# An antibody Fv against ATP synthase subunit delta

The starting design is an antibody Fv that sits against a largely helical face of ATP synthase subunit delta from Acidobacteriota.

Target: MSRRVARPYAVALFEVTQREGVPALREIEGHLAAVSELFRHAPELLRVFEVPSVAPAAKRELVNTIAGTLSLRPEAQRMLIALEHHIRMRYLDEVVAFFRELVDRKEGIVRGRVEVPSRPDGEQVAALERALAVALGVRIELDVKVREELLAGFIVRVGSRVFDGSLLAQVRRFAASAAGE

Starting design: VH: EVQLQESGPSLVKPSQTLSLTCSVTGDSITSNYWSWIRKFPGNKLEYMGYISYNGNTYYHPSLKSRISITRDTSKNQHYLQLSSVTTEDTATYYCANDKNGYWGEGTLVTVSA VL: DIVLTQSPATLSVTPGDSVSLSCRASQSVEIGFHWYQQKSHESPRLLIKYATRLQSGIPSRFSGSGSGTDFTLSINSVETEDFGMYFCQQYYTYPFTFGGGTKLEIK

Predicted structure:
């Protein structure tokens, strides 16, 4: 439901900025994510946009203040103004998430998560990313999440797919076999 | 107004880790993308990677296994670490602000036994 | 990797001349393309952002044109402070790459 409301905003923003390239897209993603993070830490600011007794001009001034304080790109500021105007600021998190998906697709990146009992070194993570990339045919980036309740082993989540340590050994063997051919 | 200054050792031995600091004044490192770029002998430039306002990083694929870019927001600094260096890593290293194109003065790092 | 080919490698001119520097990309970078100047013993300076947008503080005698694969930096009436190296950069997609440079020199 919220994805249907957020999608048009994310698509419009992507189409306006994609000619500048991936760095511009990531900059705008980051600017909107910063506003979303601000609302997480100060939810009273987000609620201002939902209060009918607050004048539209005051809501607009709050958007302009946020944009100035965070040095937002004009495209990001315009997006916030559009959300304020349509009383849709509450969907900002979903807009950011969808926008990130669009940028990820442009880059050919698939994001995943690896859950481990203790933090691995970067070489271990990089090796796993390479193995998954070969097996899945896409560039993989993994976020590490430490889950101390895991006694041993690890779990990798990529989209809806779940790999345990045994499955990842199978993925590595498959990838090594394909590379040897 | 924005100023960037690289600091660190000018000589590093092969197999060691190269560590550099970028000190930023006139802007907060939480408001921009901050990158490392190096210039090899012969004027070849290589974009090594960046750290974003929220701490997300991007690294050049050829460096991904040995590069780390980190930050300390309380000191307004970001850092480059490049492990397992060889003489081919000898270059002038710059930190930069991607949005405005401001570069530091650069620091020459020589990798030699 | 997107290869940027700058030409000419060296351009010798007299102050007051107008010049154009070329950079060609091996595949389209649309407008994700920048021009830098680097004088001897100085850091690079951003001149043109996104192919055509003059950076604040840069003299108006500098201009950029092009999109896609073929880009031009123009300097109208070269001044003595303009001599040095000029680099193009694609900033459209990873990995970001630079051209090999054009040296603008007197005479």
């Amino acid at each position: 439901m919220s994805r249907r409301v957020a999608r048009p905003y994310a698509v419009a923003l992507f189409e306006v900025t994609q000619r500048e390239g991936v760095p511009a897209l990531r900059e705008i993603e980051g600017h909107l994510a910063a506003v979303s993070e601000l609302f997480r830490h100060a939810p009273e600011l987000l609620r201002v946009f939902e209060v009918p007794s607050v004048a539209p001009a005051a809501k607009r001034e709050l958007v302009n203040t946020i944009a100035g304080t965070l040095s937002l790109r004009p495209e990001a500021q315009r997006m916030l103004i559009a959300l304020e105007h349509h009383i849709r600021m509450r969907y900002l998190d979903e807009v950011v998430a969808f926008f990130r998906e669009l940028v990820d697709r442009k880059e050919g990146i698939v994001r995943g998560r690896v859950e481990v009992p203790s933090r691995p070194d970067g070489e271990q993570v990089a090796a796993l990313e390479r193995a998954l990339a070969v097996a899945l045919g896409v560039r993989i980036e993994l976020d590490v999440k430490v889950r101390e309740e895991l006694l041993a082993g690890f779990i990798v989540r990529v989209g809806s797919r779940v790999f345990d340590g045994s499955l990842l050994a199978q993925v590595r063997r498959f990838a090594a076999s394909a590379a040897g051919e | 107004e924005v100023q960037l200054q690289e600091s660190g050792p000018s000589l590093v031995k092969p197999s060691q880790t190269l560590s550099l600091t970028c000190s930023v004044t006139g802007d907060s490192i939480t408001s921009n993308y901050w990158s490392w770029i190096r210039k090899f002998p012969g004027n070849k430039l290589e974009y090594m990677g960046y750290i974003s306002y929220n701490g997300n990083t991007y690294y050049h694929p050829s460096l991904k296994s040995r590069i780390s870019i980190t930050r300390d927001t309380s000191k307004n600094q970001h850092y480059l670490q490049l492990s397992s260096v060889t003489t081919e890593d000898t270059a002038t290293y710059y930190c930069a602000n991607d949005k405005n194109g401001y570069w530091g003065e650069g620091t020459l790092v020589t990798v030699s036994a | 990797d997107i290869v940027l080919t700058q030409s000419p490698a060296t351009l010798s001119v007299t102050p007051g001349d107008s010049v154009s520097l070329s950079c060609r990309a091996s595949q389209s970078v649309e407008i994700g393309f920048h021009w830098y100047q680097q004088k001897s013993h100085e850091s690079p300076r951003l001149l043109i952002k996104y192919a055509t947008r003059l950076q604040s503080g840069i003299p108006s005698r500098f201009s950029g044109s092009g999109s896609g694969t073929d880009f031009t930096l123009s300097i109208n009436s070269v001044e003595t402070e303009d001599f040095g190296m000029y680099f193009c950069q694609q900033y459209y997609t990873y990995p970001f790459t630079f051209g090999g440079g054009t040296k603008l020199e007197i005479k």

Numbering is sequential along each chain. Binder residues carry VH or VL, and all others belong to the target. The VL loops cover R19 through P23 and reach K106 and E107, while VH Y33 rests on R26 and VH Y53 on G30. All structures and binding effects here are computed predictions, not laboratory measurements.

Each design modifies the template, meaning the best design so far.

## The loops around E20, P23 and G30

Problem: VL Y50 lies against E20, and VL Y91 against P23. What do VL Y50->Q and VL Y91->F do together?

Solution: Predicted affinity decreases sharply. No reliable pose emerges, so neither substitution can be singled out.

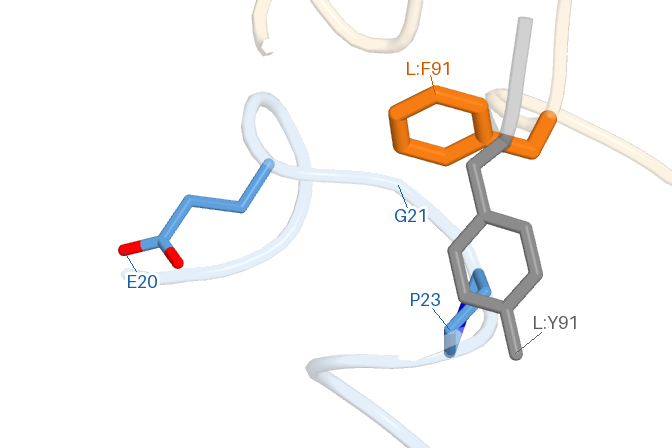
VL Y91->F near E20, G21 and P23, with the old side chain gray, the new one orange and target residues blue. The close-ups each come from a single predicted structure, whose polar contacts are dashed; the text counts only contacts that most of the models share.

Problem: VH Y50 has no stable contact, and VL V29 grazes R19. How does a design with VH Y50->D and VL V29->L fare?

Solution: It is strongly disfavored by the calculation. Its placement is uncertain, and the sparse original contacts do not explain the loss.

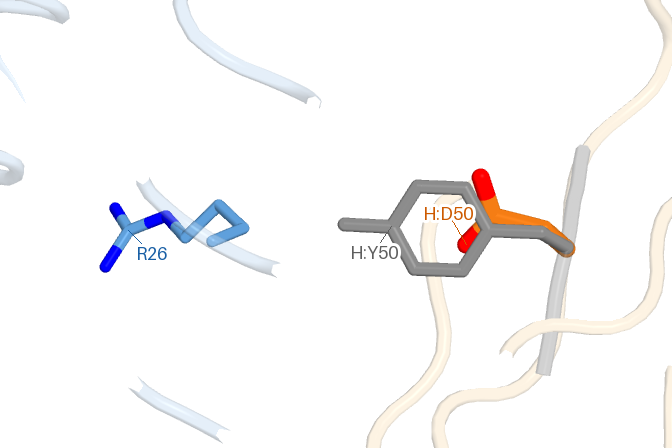
VH Y50->D near R26, overlaid on the template's pose.

Problem: VH Y53 rests on G30 and hydrogen-bonds to its backbone, while VL T93 brushes V22. What follows from VH Y53->R with VL T93->A?

Solution: The design underperforms in silico, with no dependable pose. Losing the ring against the helix may contribute.

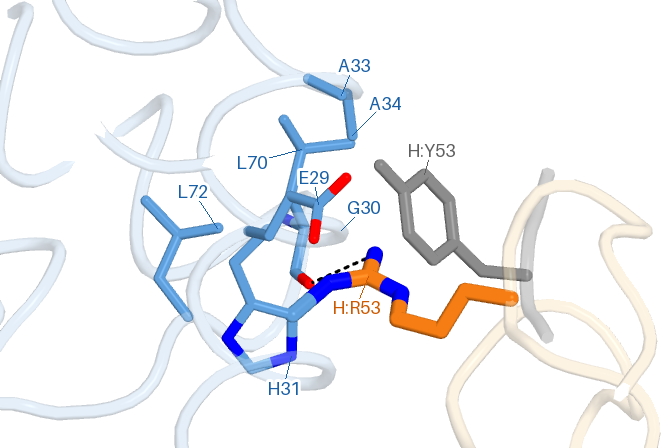
VH Y53->R near E29, G30 and A33.

Problem: What does VL Y91->F, at the contact with P23, do alone?

Solution: It is expected to hurt. The pose becomes uncertain, hinting that the hydroxyl matters in this template, though no target contact shows why.

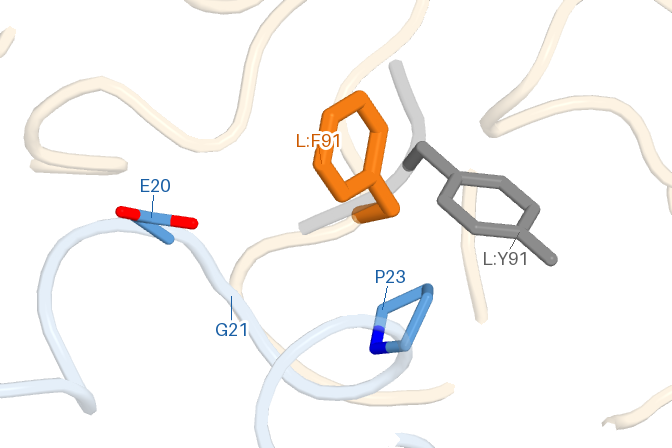
VL Y91->F beside E20, G21 and P23.

Problem: VH Y53 holds G30, and VL G32 lightly touches R19 and E20. What happens with VH Y53->I and VL G32->Y?

Solution: Predicted affinity decreases steeply, and no clear pose remains. Isoleucine cannot supply the side-chain hydrogen bond, and tyrosine may crowd the space glycine leaves.

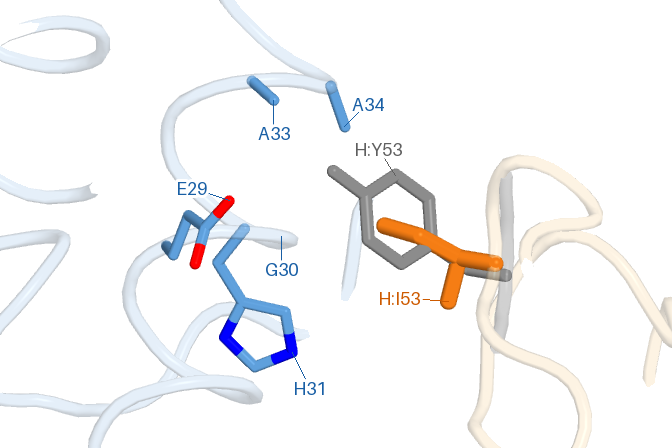
VH Y53->I near E29, G30 and A33, overlaid on the template's pose.

Problem: VH K99 skims E27, H31 and S71, and VL Y91 meets P23. How does VH K99->F with VL Y91->F compare?

Solution: This design outperforms in silico and becomes the template. The pose shifts: VH F99 covers P23 and A24, while VL F91 keeps P23 and gains a backbone hydrogen bond with V22. VH Y50 now bonds to R26 and E107, and VL Y92 loses its bonds to V22 and K106. Since VL Y91->F alone is disfavored, VH K99->F makes the difference, probably by matching a nonpolar ring to a nonpolar patch.

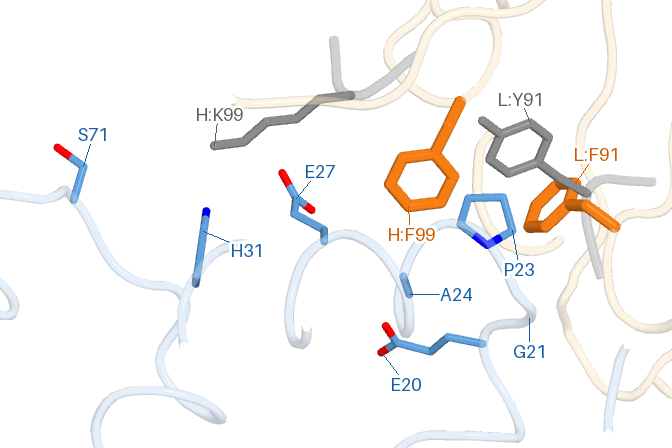
VL Y91->F and VH K99->F around P23, A24 and E27.

## The flank at E107 and R111

Problem: The backbone of VH T57 hydrogen-bonds to R111. What does VH T57->S change?

Solution: Predicted affinity is about the same, and the template stays. Serine only brushes R111 and E141, and the salt bridge from VL R53 to E20 disappears, suggesting that neither lost interaction is decisive.

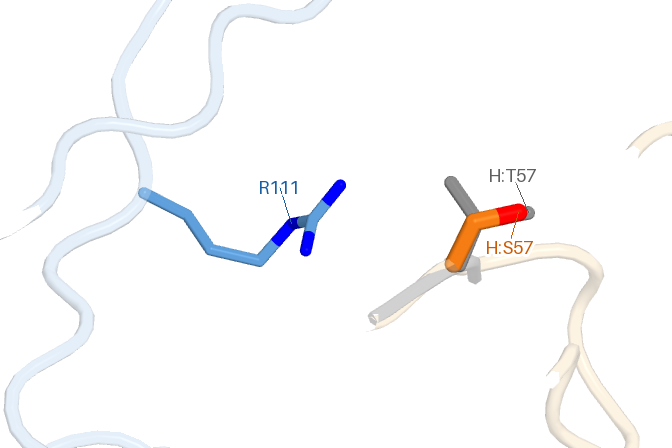
VH T57->S beside R111.

Problem: VH Y59 makes no lasting contact, and VL Y94 leans on E107. What comes of VH Y59->P with VL Y94->H?

Solution: The pair is favored by the calculation and carried forward. Histidine keeps the E107 contact, and proline has no steady partner. Elsewhere, VH N100 gains a hydrogen bond to E27 and VL R53 loses its bridge to E20. The benefit may be indirect and cannot be assigned to either substitution.

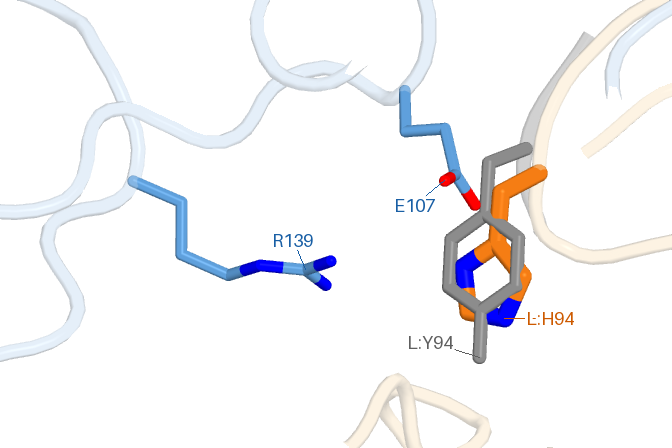
VL Y94->H with E107 and R139.

## The central stretch from E20 to A33

Problem: VL Y50 touches and hydrogen-bonds to E20. VL F91 covers G21 and P23, its backbone bonded to V22. What about VL Y50->K with VL F91->W?

Solution: Predicted affinity decreases. Lysine forms a salt bridge with E20 but sits near the positive R73, while tryptophan retains V22 and P23 but not G21. Charge repulsion or excess bulk could be responsible.

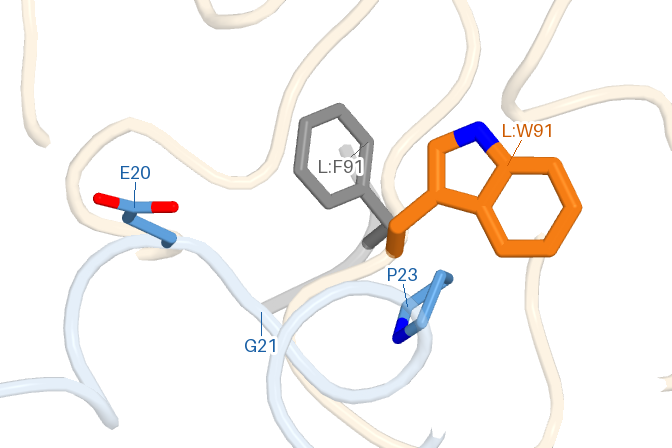
VL F91->W near E20, G21 and P23.

Problem: VH Y50 hydrogen-bonds to R26 and E107. VH Y53 now bonds to E29 and R100 and lies over G30 and A33. What results from VH Y50->F with VH Y53->E?

Solution: The design underperforms badly in silico and has no trustworthy pose. Both hydroxyls are gone, and glutamate may be repelled by E29.

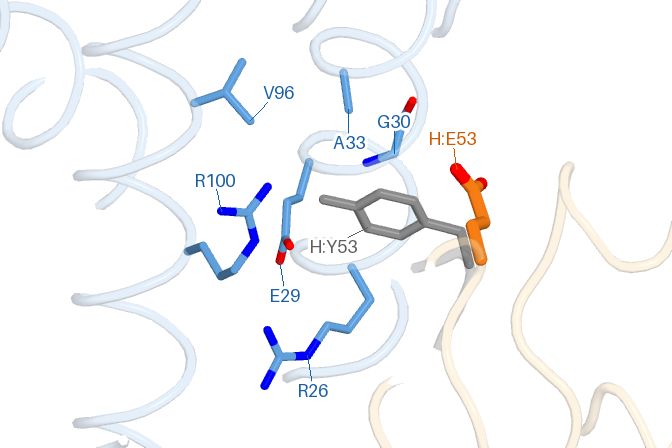
VH Y53->E near E29, G30, A33 and R100, overlaid on the template's pose.

Problem: VH N100 bonds to E27, and VL F91 covers G21 and P23. How do VH N100->D and VL F91->A fare?

Solution: They are expected to hurt greatly, and the pose is unresolved. Plausibly, aspartate repels E27 while alanine leaves a gap over P23.

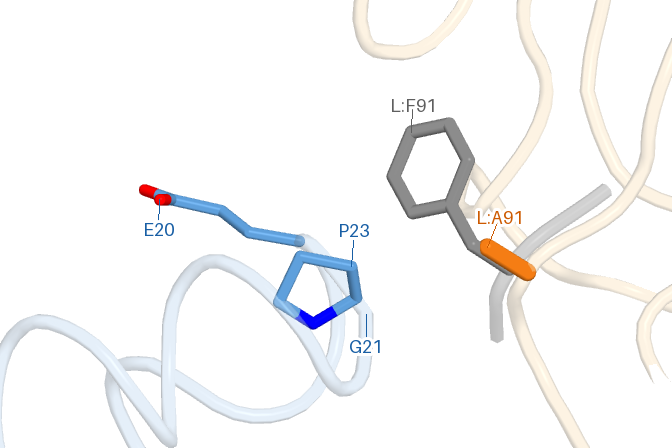
VL F91->A near G21 and P23, overlaid on the template's pose.

Problem: VH Y50 meets R26 and E107 through both packing and hydrogen bonds. What does VH Y50->T do alone?

Solution: The calculation disfavors it. Threonine makes no stable contact, and VH Y58 loses its packing against R26 and its hold on D104. The short side chain probably cannot span the gap that tyrosine fills.

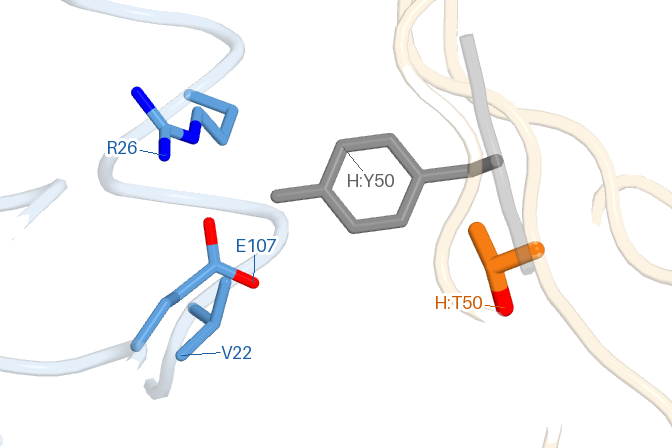
VH Y50->T with V22, R26 and E107.

## The VL loops and the patch at R26

Problem: VL H94 touches E107, and VL F96 covers V22 and P23. What is the effect of VL H94->K with VL F96->R?

Solution: Predicted affinity decreases markedly. Lysine still touches E107, without a salt bridge, and arginine keeps only P23. VL E30 and VL I31 also lose contacts with R19. Placing a charge on a nonpolar patch is a likely cost, although the substitutions are not separated.

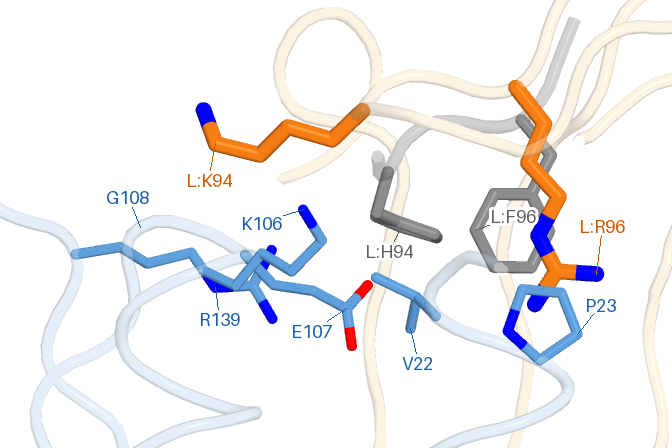
VL H94->K and VL F96->R near V22, P23 and E107.

Problem: VL Y50 rests on E20 and hydrogen-bonds to it. What does VL Y50->Q do alone in this template?

Solution: Predicted affinity increases, and the substitution joins the template. Glutamine bonds to the backbone of E20, while VL G32 loses a backbone bond with R19. A flexible, neutral side chain may suit this spot near the oppositely charged E20 and R73. The same substitution deepens the loss from VL Y91->F in the starting design, so its value seems to depend on the intervening changes.

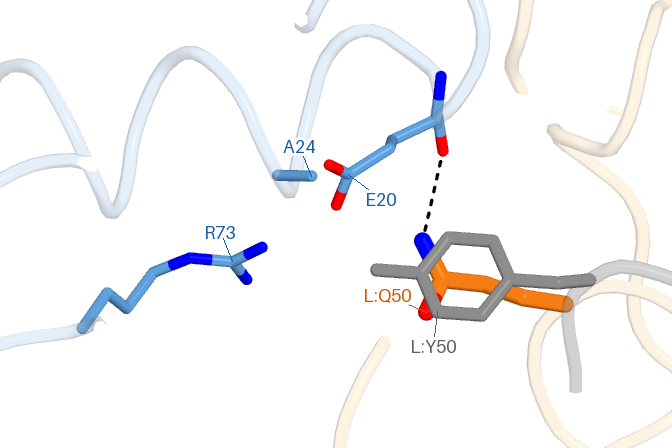
VL Y50->Q with E20, A24 and R73.

Problem: VH S52 grazes R26. VL Y92 lies against R19 and K106, its backbone bonded to K106. What do VH S52->L and VL Y92->F bring?

Solution: The design performs about equally in silico, so the template stays. Leucine settles against R26 as VH Y50 loses that packing, perhaps an even trade. Phenylalanine preserves the contacts of VL Y92, suggesting that its hydroxyl is dispensable.

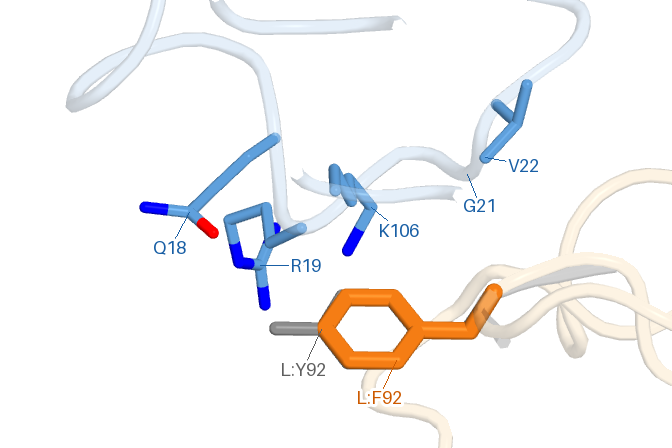
VL Y92->F near R19, V22 and K106.

## What this target wants from a binder

The best design carries VH Y59->P, VH K99->F, VL Y50->Q, VL Y91->F and VL Y94->H, and it far outperforms the start in silico.

Final design: VH: EVQLQESGPSLVKPSQTLSLTCSVTGDSITSNYWSWIRKFPGNKLEYMGYISYNGNTYPHPSLKSRISITRDTSKNQHYLQLSSVTTEDTATYYCANDFNGYWGEGTLVTVSA VL: DIVLTQSPATLSVTPGDSVSLSCRASQSVEIGFHWYQQKSHESPRLLIKQATRLQSGIPSRFSGSGSGTDFTLSINSVETEDFGMYFCQQFYTHPFTFGGGTKLEIK

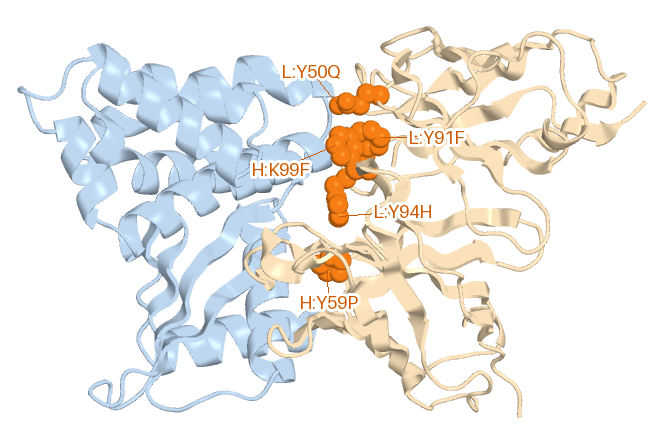
The final complex, with the target pale blue, the binder pale orange and side chains that differ from the start as orange spheres.

The predictions favor nonpolar rings around G21 through A24, supplied by VH F99, VL F96 and, in company with VH F99, VL F91. The charged surface nearby suits tyrosines, which both pack and hydrogen-bond: VH Y50 at R26 and E107, VH Y53 at E29 and R100, and VH Y58 at R26, D104 and R111, though VH Y58 is never varied. Neutral amides complete the modelled interface, with VH N100 at E27 and VL Q50 at the E20 backbone.

The calculation disfavors shortening VH Y50. It also disfavors designs that replace VH Y53, greatly resize VL F91, put acids beside E27 or E29, or bring positive charge near R73 or P23, although those warnings come from paired substitutions.